User: The target is a bacterial UPF0033 domain-containing protein: MKESDTLPLLLDITRETCPMTFVRTRLALDGMPDGGLLRVTLHGEEPLKNVTRSAKSLGHTILAIEEESDGNHILTIRKKEEG

The starting binder is a nanobody, with both chains numbered sequentially rather than by an antibody scheme: QVQLQESGGGLVQPGGSLRLSCAASGFTDDDYTLSWVRQAPGEGREWVSSILMSTGRTFYAKSVKGRFTIARDNVKNTLYLLMDSLKSDDTAVYYCAKRDIGARQREASWGQGTQVTVSS

Advisor: The structures are computed, so every effect on binding is a prediction rather than a measurement.

User: Does E107D make this nanobody a weaker binder of the target?

Advisor: Not weaker, just equivalent in the predictions. The binder's Glu107, in CDR3, only grazes the target's Glu3, and the shorter Asp107 has no lasting contact. The charge is preserved, and there seems to be little to lose. The starting design remains the running best.

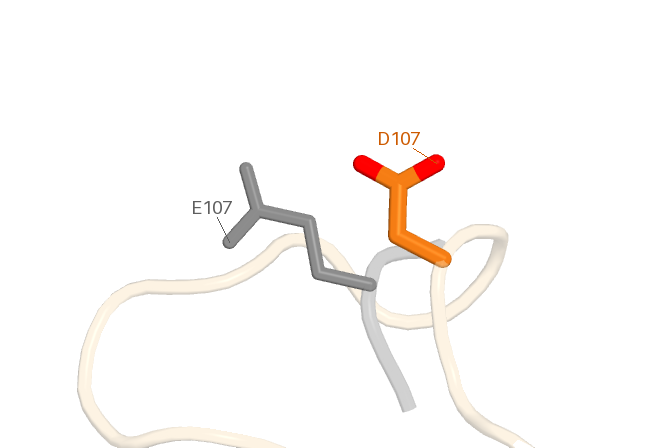
The E107D site, with no target residue near enough to draw; close-ups show the old side chain in gray, the new one in orange and target residues in blue. These views use one predicted model apiece and draw its polar contacts as dashes; only those that persist from model to model count as bonds in the text.

User: Is T33A with L52R an upgrade?

Advisor: No, a predicted downgrade. The binder's Thr33, in CDR1, rests against the target's Leu10, and Leu52, in CDR2, lies against the target's Asp12. The variant cannot be placed reliably, so its contacts are unknown. Alanine may cover too little, or arginine may fit poorly despite the nearby acid, but the trial cannot separate them. Both are dropped.

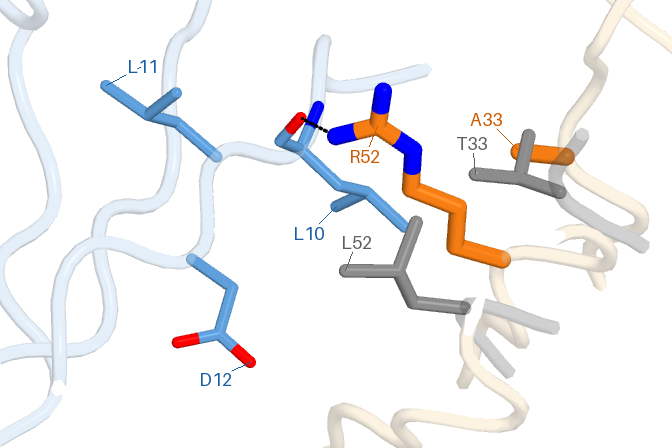
T33A and L52R, with the target's Leu10, Leu11 and Asp12.

User: What would you expect Q105N to do to the strength of binding, if anything?

Advisor: Probably nothing. Gln105, in CDR3, lies against the target's Glu3, Asp5 and Leu7 and hydrogen-bonds to the backbone of its Ser4 and Leu7. Asparagine, one carbon shorter, holds none of these contacts steadily, which suggests that they contribute little. The running best is unchanged.

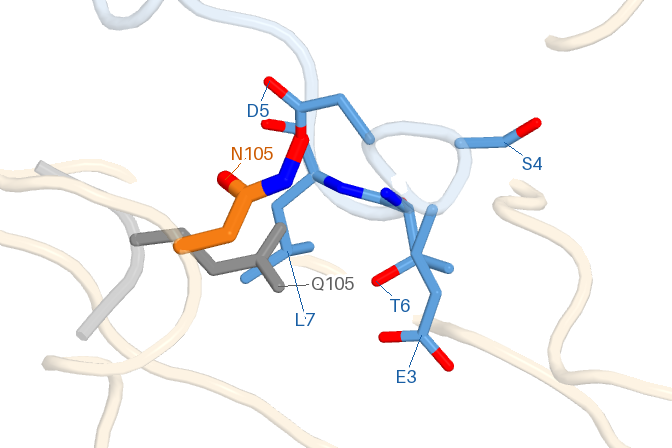
Q105N, with the target's Glu3 through Leu7.

User: Assess whether the F59T variant is likely to gain or lose affinity.

Advisor: Likely to lose affinity. The ring of Phe59, in CDR2, sits against the target's Leu10, Arg39, Thr41 and Ile74. With threonine, no dependable binding arrangement emerges. A small polar side chain probably cannot cover this partly hydrophobic patch, and Phe59 stays.

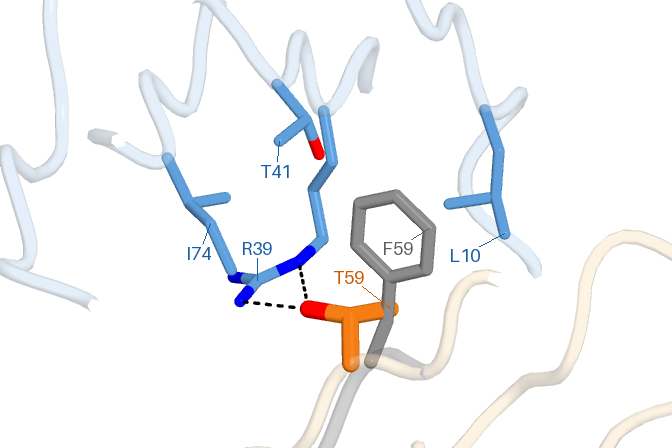
F59T, with the target's Leu10, Arg39, Thr41 and Ile74.

User: Is the R57G variant worse at binding than the running best?

Advisor: Yes, it is predicted to be far worse. Arg57, in CDR2, forms a salt bridge with the target's Asp12, hydrogen-bonds to its Thr14 and leans on its Thr41. The glycine variant has no trustworthy placement. Glycine removes the whole side chain and may also loosen the loop, so the mutation is discarded.

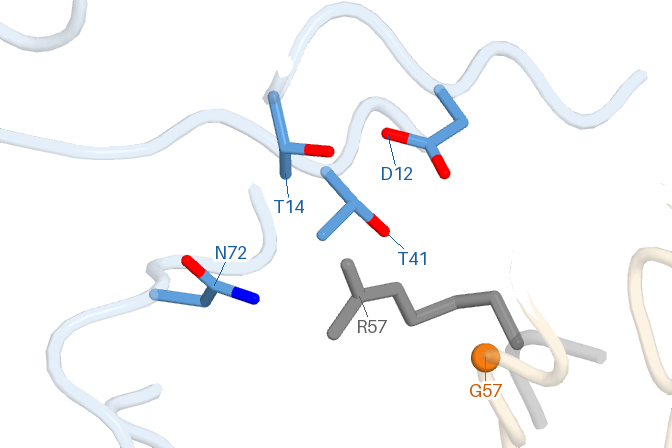
R57G, with the target's Asp12, Thr14, Thr41 and Asn72.

User: Do I101S and A103P together make it a weaker binder?

Advisor: Not weaker; predicted to be stronger, in fact. In CDR3, neither Ile101 nor Ala103 holds a steady contact. Ser101 has none either, while Pro103 just brushes the target's helix at Leu27 and Gly31. Elsewhere, the binder's Val37 and Trp110 now meet the target's Thr6, and the binder's Arg99 gains a hydrogen bond to the backbone of the target's Pro8. Proline may stiffen the loop and serine may suit an exposed position, but neither can be credited alone. This variant becomes the running best.

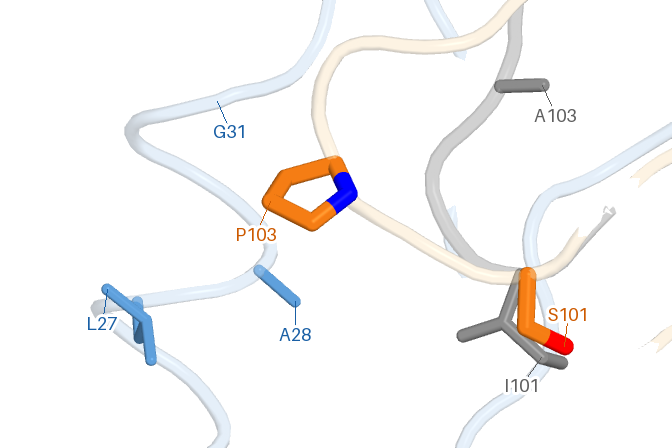
I101S and A103P, with the old binder laid onto the new pose beside the target's Leu27, Ala28 and Gly31.

User: Is G102D an upgrade?

Advisor: Yes, a predicted upgrade. Neither glycine nor aspartate at this CDR3 position has a stable target contact. However, the neighboring Pro103 now settles against the target's Leu9, Ala28 and Met32, while the binder's Arg99 loses its bond to the target's Pro8. Replacing a flexible glycine may favor a loop shape that brings the proline onto this hydrophobic surface. G102D is carried forward.

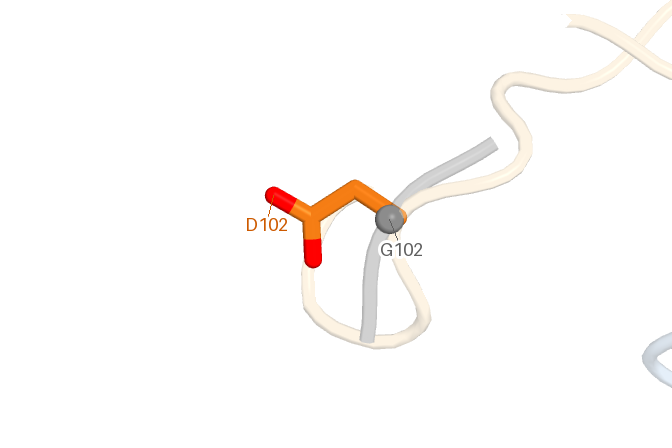
The G102D site, with no target residue close enough to show.

User: What would you expect D31N with Q105S to do to binding?

Advisor: Probably strengthen it. Position 31 in CDR1 and position 105 in CDR3 have no persistent contact before or after, as Gln105 has already lost its initial contacts in the running best. The binder's Pro103 also stops touching the target's Met32. The contacts do not explain the gain or show which mutation matters. Both join the running best.

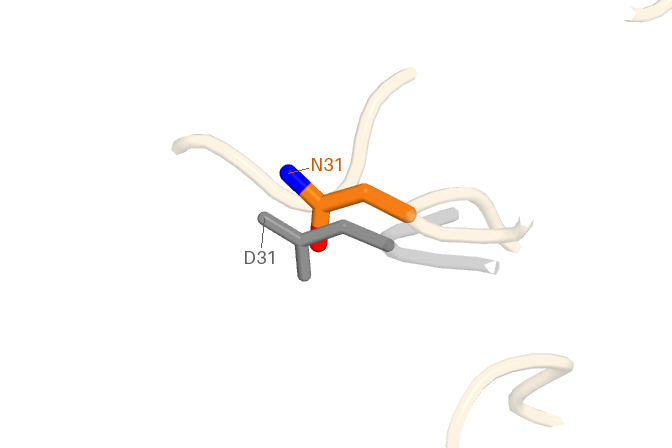
The D31N site, with no target residue within drawing range.

User: Is the A108V variant likely to gain or lose affinity?

Advisor: Likely neither; affinity probably holds. Ala108, in CDR3, touches the target's Glu3. Val108 meets the target's Leu7 instead, as does the binder's Val37. This looks like an even trade, and the running best keeps alanine.

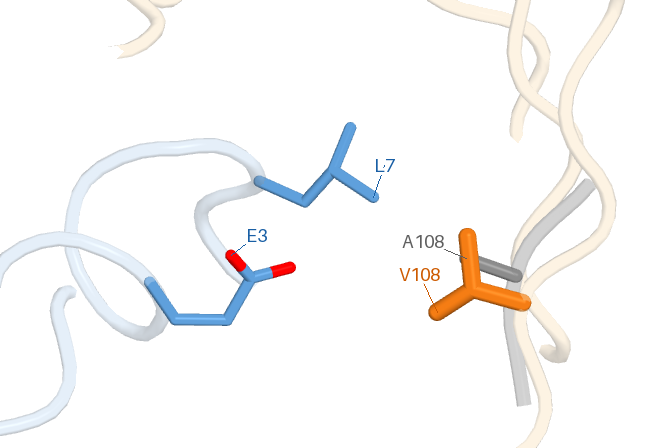
A108V, with the target's Glu3 and Leu7.

User: Is the variant with F59E and R99W worse at binding than the running best?

Advisor: Yes, far worse by prediction. The binder's Phe59 covers the patch around the target's Leu10 and Ile74, while Arg99, in CDR3, lies against the target's Leu7 and hydrogen-bonds to its backbone. The variant yields no credible complex. A charge on that patch could be costly, as could a bulky ring in place of arginine, but their shares are unknown. Neither is kept.

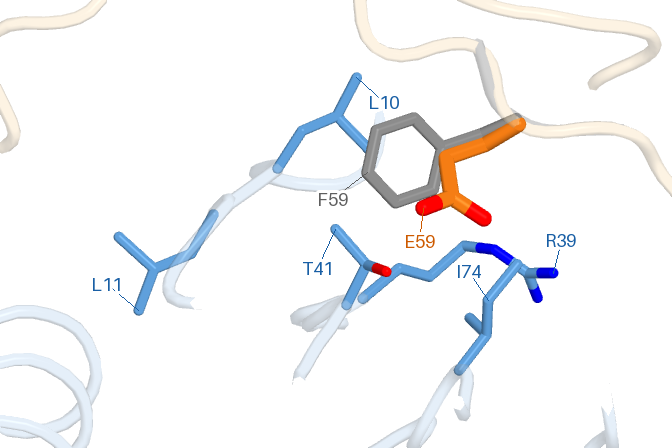
F59E, with the variant laid onto the earlier design's pose beside the target's Leu10, Leu11, Arg39, Thr41 and Ile74.

User: Does R57L make it a weaker binder?

Advisor: Yes, a much weaker one in the predictions. The binder's Leu57 still touches the target's Asp12 and Thr41, but loses arginine's salt bridge to Asp12 and hydrogen bond to Thr14. The binder's Thr55 also lets go of Asp12. Packing alone seems insufficient on this polar surface, where leucine's side chain offers no hydrogen bonds. The running best stands.

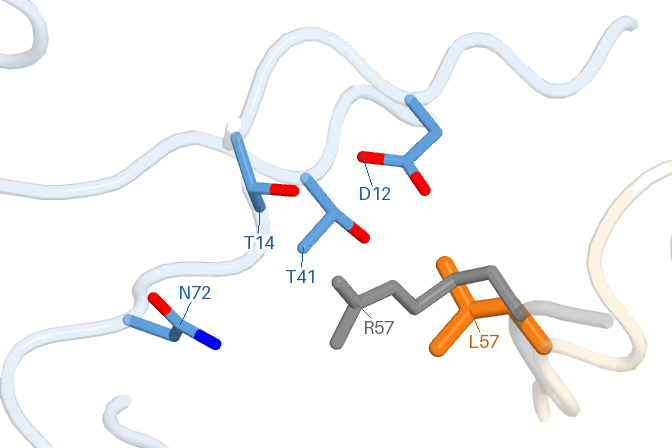
R57L, with the target's Asp12, Thr14, Thr41 and Asn72.

User: Is T55Q with S101R an upgrade?

Advisor: No, an expected downgrade. Thr55, in CDR2, touches and hydrogen-bonds to the target's Asp12, whereas the longer Gln55 touches it without the bond. In CDR3, Ser101 and Arg101 both merely skim the target's Leu9. The lost bond is a plausible cause, though an effect of the arginine cannot be excluded. Both are set aside.

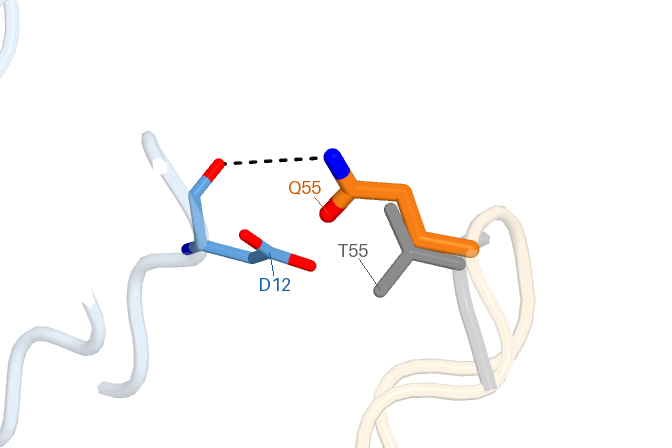
T55Q, with the target's Asp12.

User: What would you expect from S50W with R106V?

Advisor: Probably much weaker binding. Ser50, in CDR2, touches the target's Leu10, and Trp50 also reaches its Arg39 and Ile74. In CDR3, Val106 keeps arginine's contact with the target's Pro33. But the binder shifts: its Trp47 leaves the target's Arg39 and gains Leu7, its Phe59 picks up the target's Asp12, and its Thr55 loses both packing and hydrogen bond to Asp12. Tryptophan's bulk may push the interface out of register, although the trial does not isolate it. Neither is adopted.

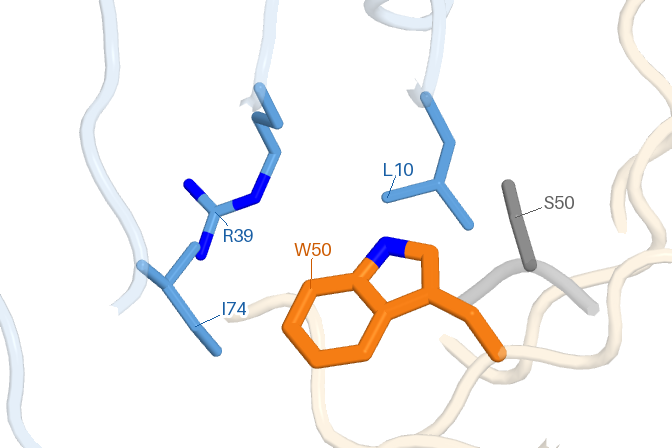
S50W, with the target's Leu10, Arg39 and Ile74.

User: Assess whether R99Q is likely to gain or lose affinity.

Advisor: Likely to lose a great deal. The binder's Gln99 still rests on the target's Leu7, but lacks arginine's hydrogen bond to that residue's backbone. With no other contact changing, arginine's reach to the backbone, and perhaps its charge, appears important. Arg99 stays.

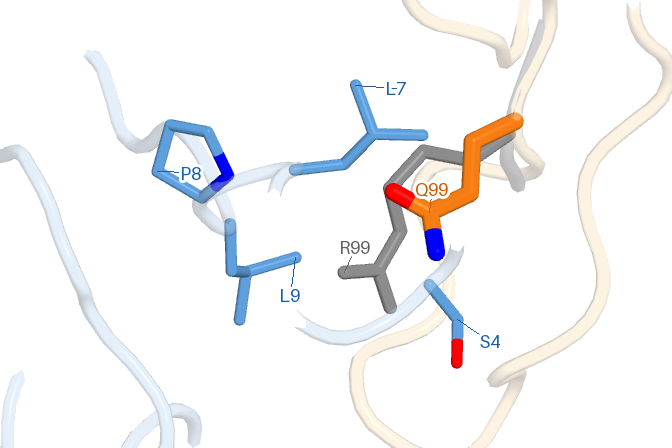
R99Q, with the target's Ser4, Leu7, Pro8 and Leu9.

User: Is the variant with S35I and S50M worse at binding than the running best?

Advisor: Yes, it is computed to be far worse. Ser35, in CDR1, scarcely reaches the target's Leu7, and Ser50, in CDR2, sits against the target's Leu10. With both enlarged, the binder's position is uncertain. Crowding is a reasonable guess, though it cannot be assigned to either site. Both serines remain.

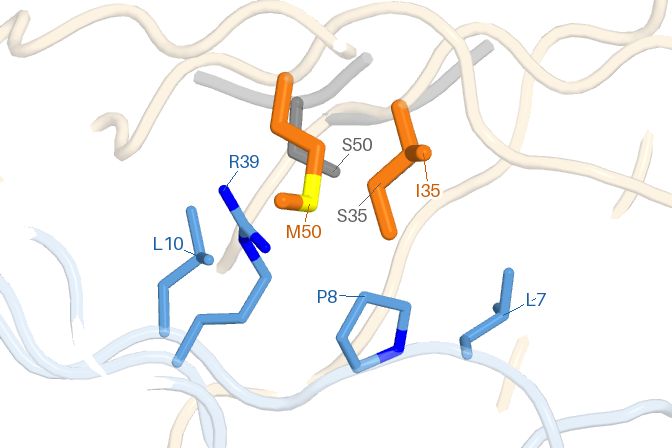
S35I and S50M, with the target's Leu7, Pro8, Leu10 and Arg39.

User: Does R57Y make it a weaker binder?

Advisor: Not weaker; in fact, the predicted binding is stronger. The binder's Tyr57 lies against the target's Asp12 and Thr41, as arginine does. It gives up the Asp12 salt bridge and the Thr14 hydrogen bond, and instead hydrogen-bonds to the target's Thr41 and Asn72. Taken with glycine and leucine, this suggests that the position needs packing plus polar bonds, and can do without a positive charge. R57Y enters the running best.

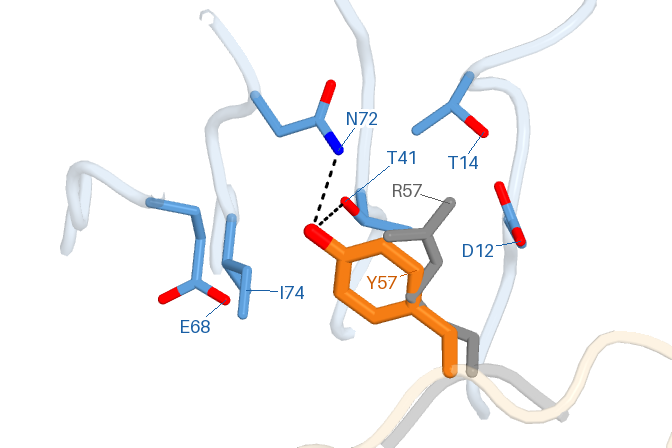
R57Y, with the target's Asp12, Thr14, Thr41, Glu68, Asn72 and Ile74.

User: Is F59W an upgrade?

Advisor: No, a large predicted downgrade. The binder's Phe59 fits against the target's Leu10, Arg39, Thr41 and Ile74, while the tryptophan variant finds no convincing placement. Since the smaller threonine also fares worse, size and shape probably matter, and being aromatic is not enough. Phe59 is retained.

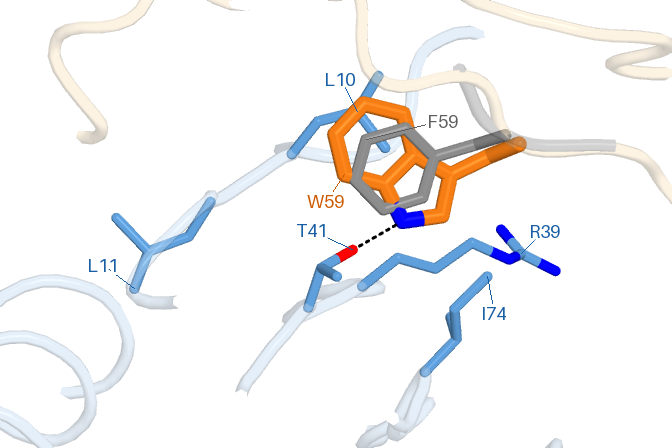
F59W, with the target's Leu10, Leu11, Arg39, Thr41 and Ile74.

User: Which design is best overall?

Advisor: The one carrying D31N, R57Y, I101S, G102D, A103P and Q105S. It is predicted to bind far better than the start, with a confidently modeled interface.

Its sequence is: QVQLQESGGGLVQPGGSLRLSCAASGFTDDNYTLSWVRQAPGEGREWVSSILMSTGYTFYAKSVKGRFTIARDNVKNTLYLLMDSLKSDDTAVYYCAKRDSDPRSREASWGQGTQVTVSS

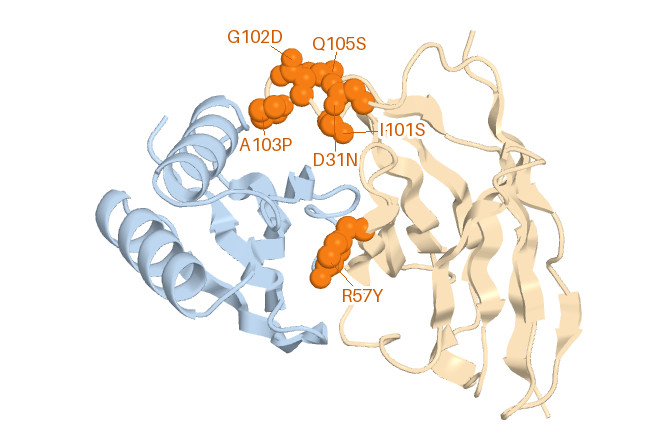
The whole final complex, with the target pale blue, the binder pale orange and the side chains that differ from the start as orange spheres.

User: What does this target want from a binder?

Advisor: The predictions favor a closely fitted CDR2 against the target's strands. That means phenylalanine at binder position 59 on the patch around the target's Leu10 and Ile74, and a side chain at 57 that both packs and hydrogen-bonds, with tyrosine the best of those tried. Paired mutations suggest, less firmly, keeping the binder's Thr55 bonded to the target's Asp12, retaining its Thr33 and Leu52, and leaving positions 35 and 50 small.

In CDR3, they favor Arg99 reaching the backbone of the target's Leu7, and a loop with Ser101, Asp102 and Pro103 that sets the proline against the target's Leu9, Ala28 and Gly31. Binder positions 105, 107 and 108 tolerate the modest changes tried. The framework adds contacts that no mutation tests, including Trp47 on the target's Pro8 and Arg39, and Lys65 paired with the target's Glu66 and Glu68.

The predictions argue against resizing the binder's Phe59, putting glycine or leucine at 57, adding bulk around 50, or giving up the backbone hydrogen bond made by Arg99.